# Side-chain replacements in a helical minibinder against FliJ

The site considered here, on the flagellar protein FliJ from Ligilactobacillus, posed a problem of mixed chemistry. Leucines and valines lay on a largely helical surface among arginines, lysines and acidic residues. Covering nonpolar groups is generally favorable, whereas stripping water from a charge is costly unless a partner is supplied, and a binder at this site had to contend with both.

Target sequence: MKKFQFSLQRVLEYRMTLEDQAKAKFANVQRIINQTEQEIVELGHEKRDMMDVREFNLGRLQVQRRYLAELDNEIMAAQSRLRDLHAEHQKALNEYVEAQKERKVLEKLRDKQKEDYQLEANHEEQKQLDEMANRPKYKMA

Starting minibinder, 66 residues: SSRAKLLEIKQNIIDLIADNKRKLAISQQKMADGEGDDDTADDIELYAAAIAMLTETLKEVEVMLQ

Co-folded model of the target and the binder:
Amino acid sequence: MKKFQFSLQRVLEYRMTLEDQAKAKFANVQRIINQTEQEIVELGHEKRDMMDVREFNLGRLQVQRRYLAELDNEIMAAQSRLRDLHAEHQKALNEYVEAQKERKVLEKLRDKQKEDYQLEANHEEQKQLDEMANRPKYKMA
Amino acid sequence: SSRAKLLEIKQNIIDLIADNKRKLAISQQKMADGEGDDDTADDIELYAAAIAMLTETLKEVEVMLQ
Repeated sequence: MKKFQFSLQRVLEYRMTLEDQAKAKFANVQRIINQTEQEIVELGHEKRDMMDVREFNLGRLQVQRRYLAELDNEIMAAQSRLRDLHAEHQKALNEYVEAQKERKVLEKLRDKQKEDYQLEANHEEQKQLDEMANRPKYKMA
Repeated sequence: SSRAKLLEIKQNIIDLIADNKRKLAISQQKMADGEGDDDTADDIELYAAAIAMLTETLKEVEVMLQ
């Protein structure tokens, strides 16, 4: 019997590539989330530092308040982006899980076919051995 | 060529869908006759999932051939 070959091996390899790409996309969104979270932490520190500045000049106090308002706007914008990123993260996770399921179905099918092939090969071998055992062996010259 | 390989893949998918449908029917009948076990139930799940996946893959290959 011929060596086992899975007829859809190229399709399986393609599905593995799709799974890897989906995994990479998910990891990339996670990295951007981490960066955005760090940005919010840093803006929070900058805001706290600016609030501790003691300014009694009216003109300079107005500049300080304007800068604090700009920091608040930046923090709010980053928090809004973070919310959108969490939605993208969930979408990327779902795509990765689905790609993994599709690859696993093909792997299980290949494994089942290989098992069935091995059983057929064993059955054919046993049949040939049984034929050898039934051959006459008392008529040697 | 690339088109010849896609046509071969398409035919392999069609043949495999037919094979899995046949095996599914056999395994389902075995369960209905009371002769099934845990392996029979696992095989039914596999064959059904394979048919669904291969049907979607066939549609993708057919689009590539247009």

All structures and changes in binding described here came from a computational model that evaluated predicted interfaces, and none was measured.

In the starting design, helix 1 of the binder placed N12, I13 and L16 against the target loop containing S7 and L8. Helix 2 laid L46, A49, A50 and M53 along the target helix running from E102 to K112. Binder D43 formed a salt bridge with target K112, while binder T57 and E60 engaged target R15. Each candidate was made from, and compared with, the best design up to that point, termed the template.

## L54W

Replacing L54 in binder helix 2 with tryptophan gave a far poorer predicted binder. The leucine had only grazed target L8, L106 and L109, and the candidate could not be placed reliably on the target. The space between these leucines may have been too small for an indole ring.

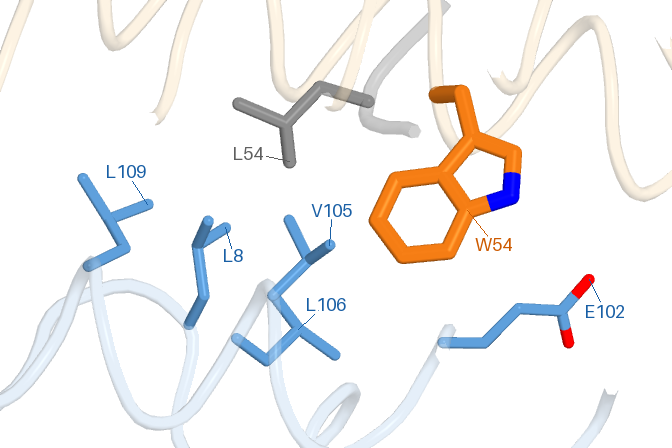
L54W is shown with target L8, E102, V105, L106 and L109, with the old side chain in gray, the new one in orange and target residues in blue. The close-ups each come from a single predicted structure, whose polar contacts are dashed; the text follows the consensus of the predictions, so the two can differ.

## L16Y and L54M

The candidate combining L16Y in helix 1 with L54M in helix 2 greatly underperformed the template in silico. Binder L16 had rested against target L8 and L109, both also near binder L54. No dependable complex was obtained. A bulky tyrosine or a flexible methionine could have disturbed this leucine cluster, but their effects could not be separated.

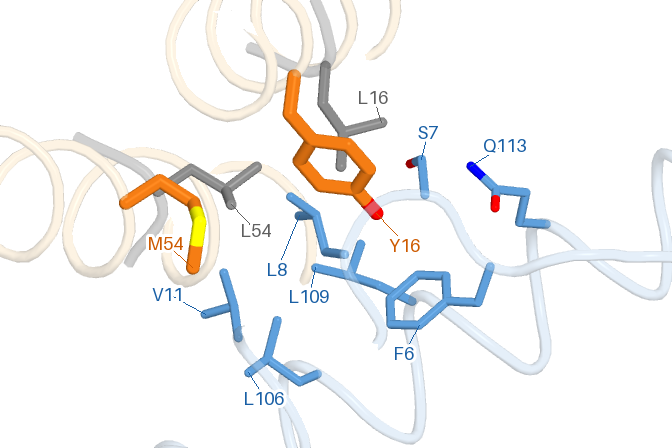
L16Y and L54M are shown with target F6, S7, L8, V11, L106, L109 and Q113.

## D43Y

D43Y, in helix 2, produced a poorer predicted binder. The aspartate had paired with target K112, an ionic interaction unavailable to neutral tyrosine, and the candidate's binding mode was uncertain. A charged side chain plausibly suited this polar end of the site better than an aromatic ring.

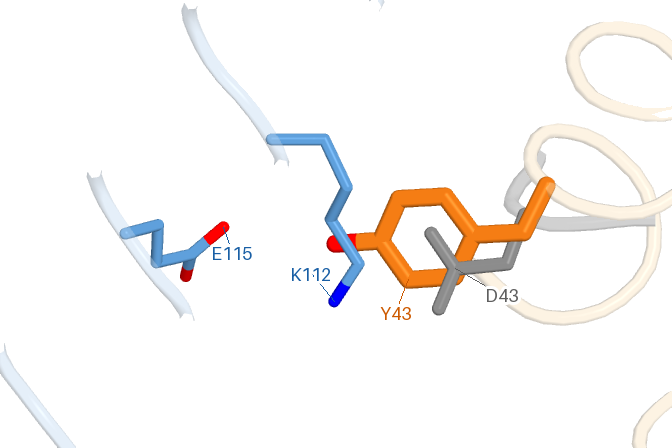
D43Y is shown with target K112 and E115.

## I9R

With I9R in helix 1, the candidate underperformed by a wide margin in silico. The isoleucine had made only glancing contact with target V11, and the arginine variant had no well-defined placement. Repulsion from nearby target R10 offered a likelier explanation than the loss of so slight a contact.

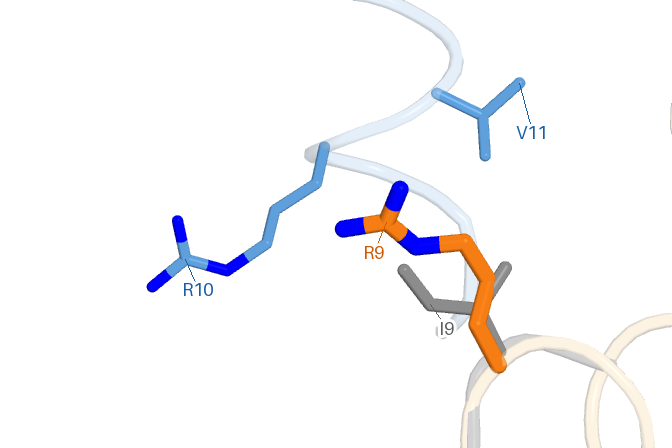
I9R is shown laid onto the earlier design's pose, with target R10 and V11.

## L46Q

The helix 2 replacement L46Q made the design a much poorer predicted binder. The leucine had nestled among target K108, L109 and K112, and with glutamine the model found no convincing arrangement. Lysine is nonpolar along much of its length, so this patch probably presented a greasy surface ill suited to an amide.

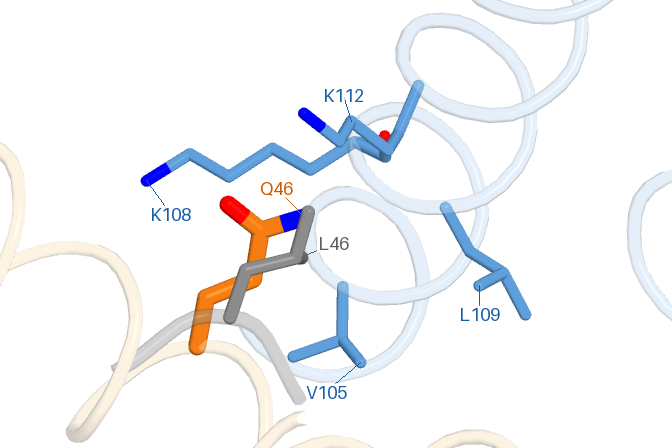
L46Q is shown with target V105, K108, L109 and K112.

## L46E and A49W

Introduced together in helix 2, L46E and A49W also gave a far poorer predicted binder. In the template, L46 had covered target L109 and its flanking lysines, and A49 had met target V105. The new contacts could not be assigned. Any attraction between glutamate and the lysines was apparently insufficient, although the large tryptophan may have shared responsibility.

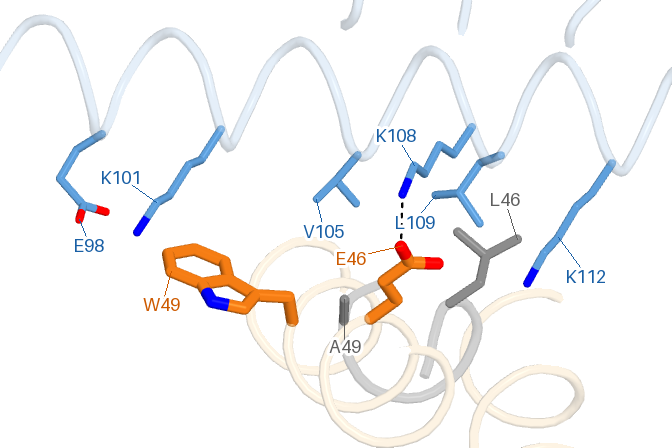
L46E and A49W are shown with target E98, K101, V105, K108, L109 and K112.

## N20F

The N20F candidate underperformed the template in silico. Binder N20, in helix 1, had just reached target L109, and phenylalanine left the docking uncertain. Although a nonpolar group can complement leucine, a rigid ring may have been the wrong shape for this gap.

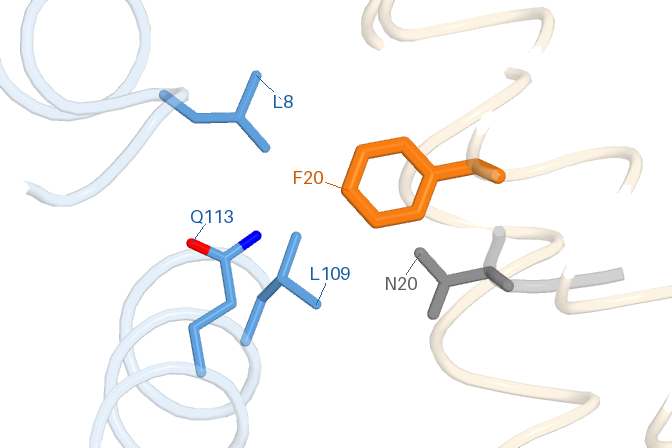
N20F is shown with target L8, L109 and Q113.

## I13K

A poorer predicted binder resulted from I13K in helix 1. The isoleucine had lain against target L8, whereas the lysine variant yielded no trustworthy complex. Bringing a charge into nonpolar surroundings presumably carried a desolvation cost.

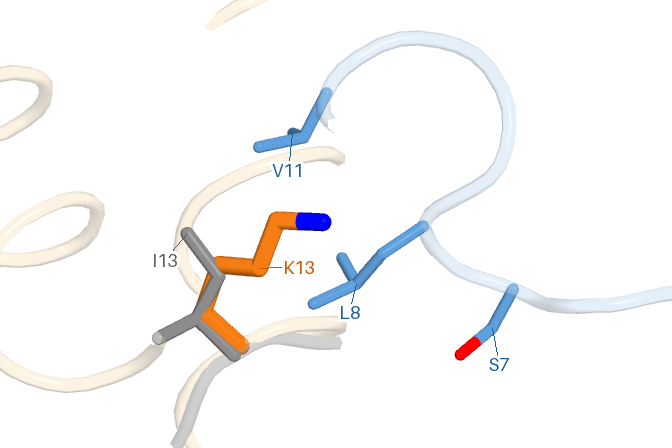
I13K is shown laid onto the earlier design's pose, with target S7, L8 and V11.

## N12R and N20M

The helix 1 pair N12R and N20M performed about as well as the template in silico. Binder N12 had leaned on target S7, and the arginine hydrogen-bonded to that residue's backbone. Binder M20 made fuller contact with target L109 than asparagine had, perhaps bending where phenylalanine could not. These contacts brought no evident net benefit, and the starting design remained the template.

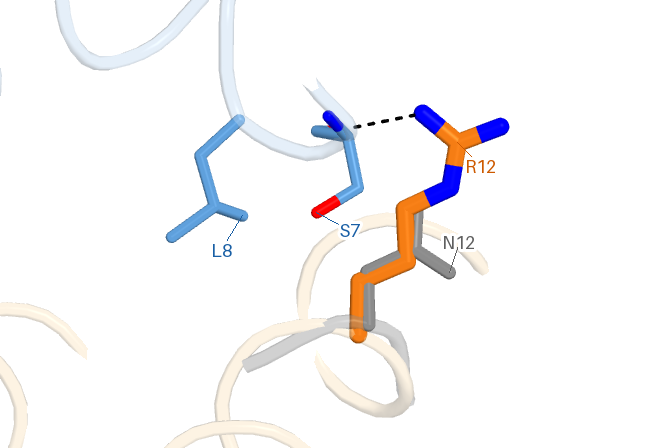
N12R is shown with target S7 and L8.

## E56K

E56K, a charge reversal in helix 2, gave a better predicted binder. The glutamate had lacked a consistent partner, while the lysine lay along target E102 and formed a salt bridge with it. Charge complementarity was the likely cause of the gain. Elsewhere, binder M64 met target Y14, and binder I13 lost its contact with target L8. E56K was carried forward.

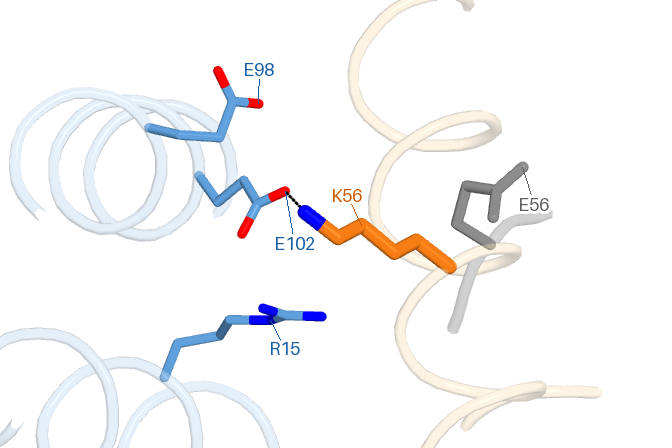
E56K is shown with target R15, E98 and E102.

## L46I

The isomeric replacement L46I underperformed the new template in silico. Leucine had spanned target K108, L109 and K112, but isoleucine retained only L109. The salt bridge from binder E8 to target R10 and the contact of binder M64 with target Y14 also disappeared. Alongside the glutamine and glutamate variants, this suggested that position 46 depended on leucine's shape as well as its nonpolar character.

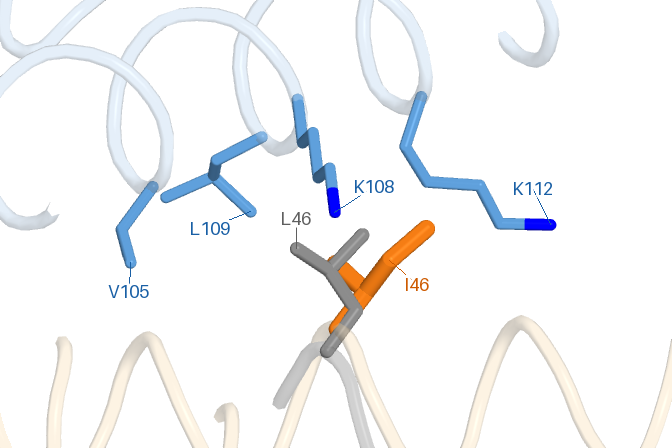
L46I is shown with target V105, K108, L109 and K112.

## M53V

With M53V in helix 2, the candidate far outperformed the template in silico. In that template the methionine had contacted target E102 and L106, and valine kept both while adding V105. Binder L54 also settled against target L106, and binder L16 and D19 reached target F4. The shorter side chain may have let the helices seat more closely. M53V joined E56K in the template.

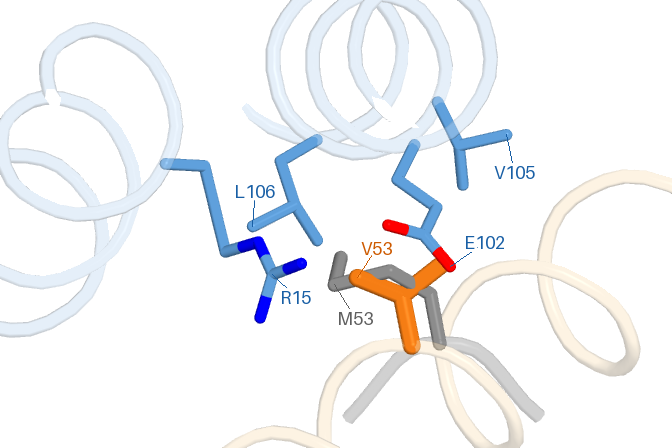
M53V is shown with target R15, E102, V105 and L106.

## L16G and D43R

Combining L16G in helix 1 with D43R in helix 2 yielded a better predicted binder. Glycine gave up the leucine's packing against target F4 and L8, keeping only marginal contact with L8. The arginine formed a salt bridge with target D116 and lay against target K112 despite their like charges, while binder D39 took over the salt bridge to K112.

Binder L54 gained contact with target L8, whereas binder N12 and D19 parted from target S7 and F4, respectively. The rearranged charge network may have outweighed the lost packing, or reduced bulk at position 16 may itself have helped. Neither replacement was tested alone, and both were carried forward.

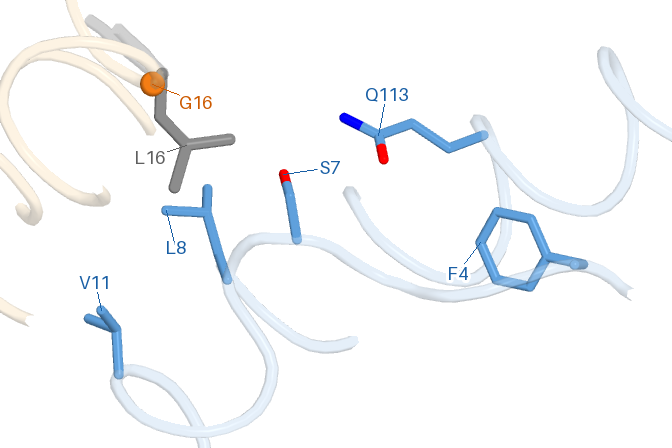
L16G is shown with target F4, S7, L8, V11 and Q113.

## E8Q and I9A

Predicted binding was essentially unchanged by E8Q and I9A in helix 1. Binder E8 had formed a salt bridge with target R10, and binder I9 had rested against the same arginine. Neither new residue held a persistent contact, and binder K5 came near the like charge of R10. The lost interactions therefore seemed dispensable, consistent with I9R having suffered from added charge or length. The template was kept.

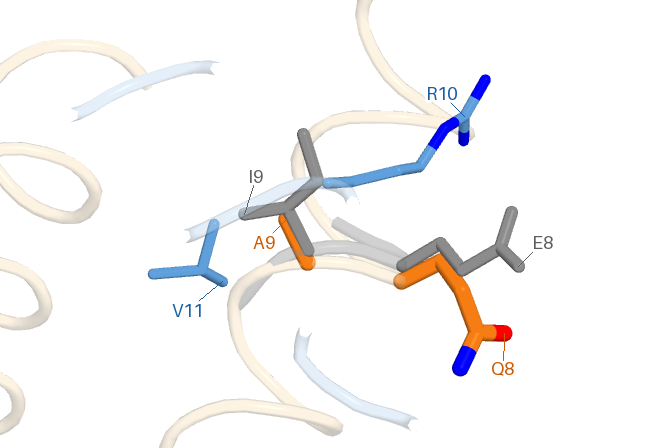
I9A and E8Q are shown with target R10 and V11.

## E8V and A49E

The candidate bearing E8V in helix 1 and A49E in helix 2 roughly matched the template in silico. Valine lost the salt bridge to target R10 and merely brushed it, while glutamate preserved the alanine's contact with target V105. Position 49 may have been exposed enough for a carboxylate to stay solvated. Neither replacement was retained.

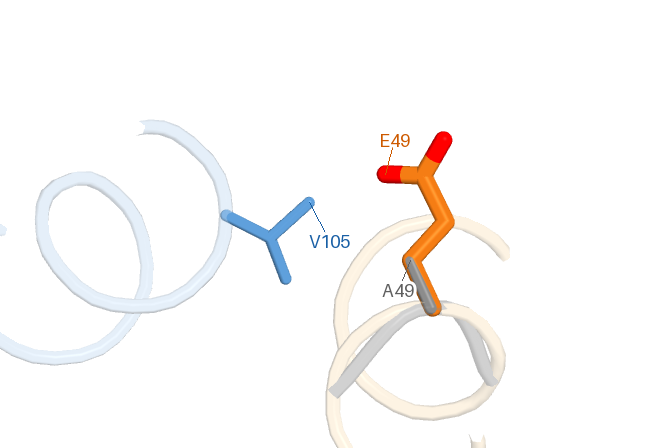
A49E is shown with target V105.

## A50Y

A50Y, in helix 2, gave a poorer predicted binder. Alanine had scarcely reached target V105 and L109, whereas tyrosine pressed against both and against K108. New contacts also linked binder N12, T57 and E60 to target S7, V11 and Y14, respectively. However, binder N20 left target L109, binder D39 lost its salt bridge to target K112, and the charge of binder R43 moved away from that lysine. The ring may have wedged this end of the interface into a less favorable position.

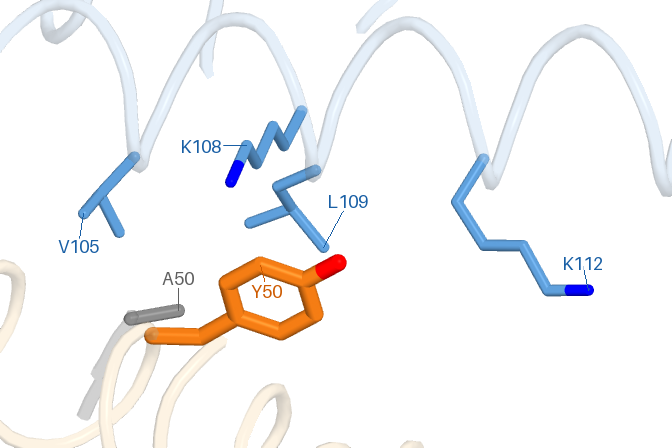
A50Y is shown with target V105, K108, L109 and K112.

## I13V

The helix 1 replacement I13V left the candidate on a par with the template in silico. Both side chains contacted target V11, although binder I9 and L54 lost contact with target R10 and L106, respectively. Given the result with lysine, nonpolar character appeared to matter more here than exact size. The replacement was not carried forward.

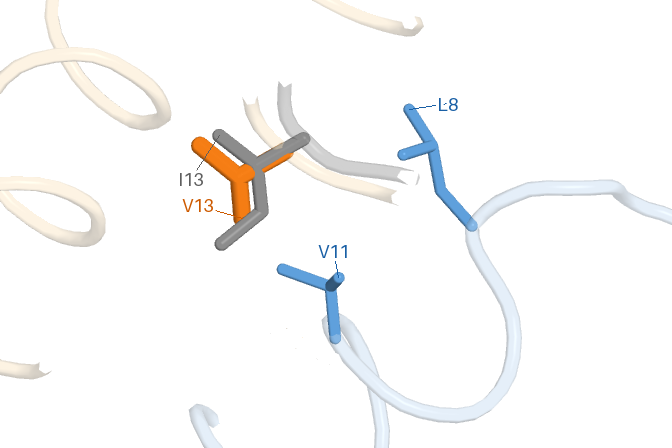
I13V is shown with target L8 and V11.

## The design carrying L16G, D43R, M53V and E56K

The best design in the series contained these four replacements. It was a far better predicted binder than the starting design, and its interface was modelled with confidence.

Final sequence: SSRAKLLEIKQNIIDGIADNKRKLAISQQKMADGEGDDDTADRIELYAAAIAVLTKTLKEVEVMLQ

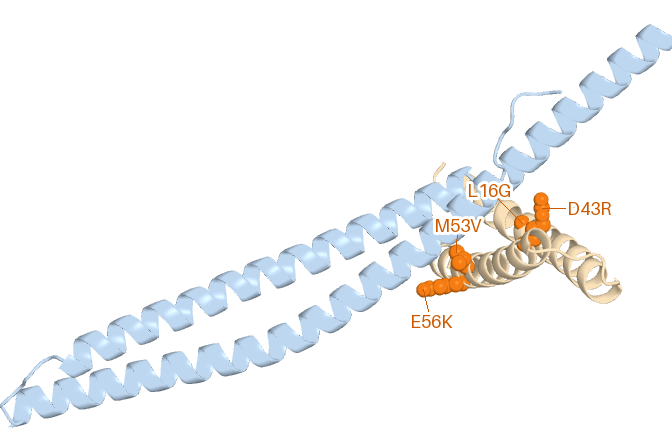
The whole final complex is shown with the target in pale blue, the binder in pale orange and the side chains that differ from the start as orange spheres.

## What the predictions favored at this site

The predictions favored a nonpolar stripe of modest side chains on binder helix 2. Position 46 was best served by leucine, which spanned target K108, L109 and K112, and position 53 by a compact valine against target E102, V105 and L106. Leucine at 54 covered target L8 and L106, and a small alanine was preferred at 50. On helix 1, either isoleucine or valine at 13 suited target V11.

Around this stripe, the favored design matched the target's charges locally. Binder K56 paired with target E102, binder E60 with target R15, and binder D39 and R43 with target K112 and D116, although the benefit of R43 was never separated from that of G16. Binder T57, E60 and M64 gathered around target Y14. The salt bridge from binder E8 to target R10 appeared optional.

The predictions disfavored polar or β-branched replacements at binder position 46, positive charge at 9 or 13, and the aromatic rings tried at 20, 43, 50 and 54. Overall, they favored closely fitting aliphatic side chains bordered by complementary charges over added bulk.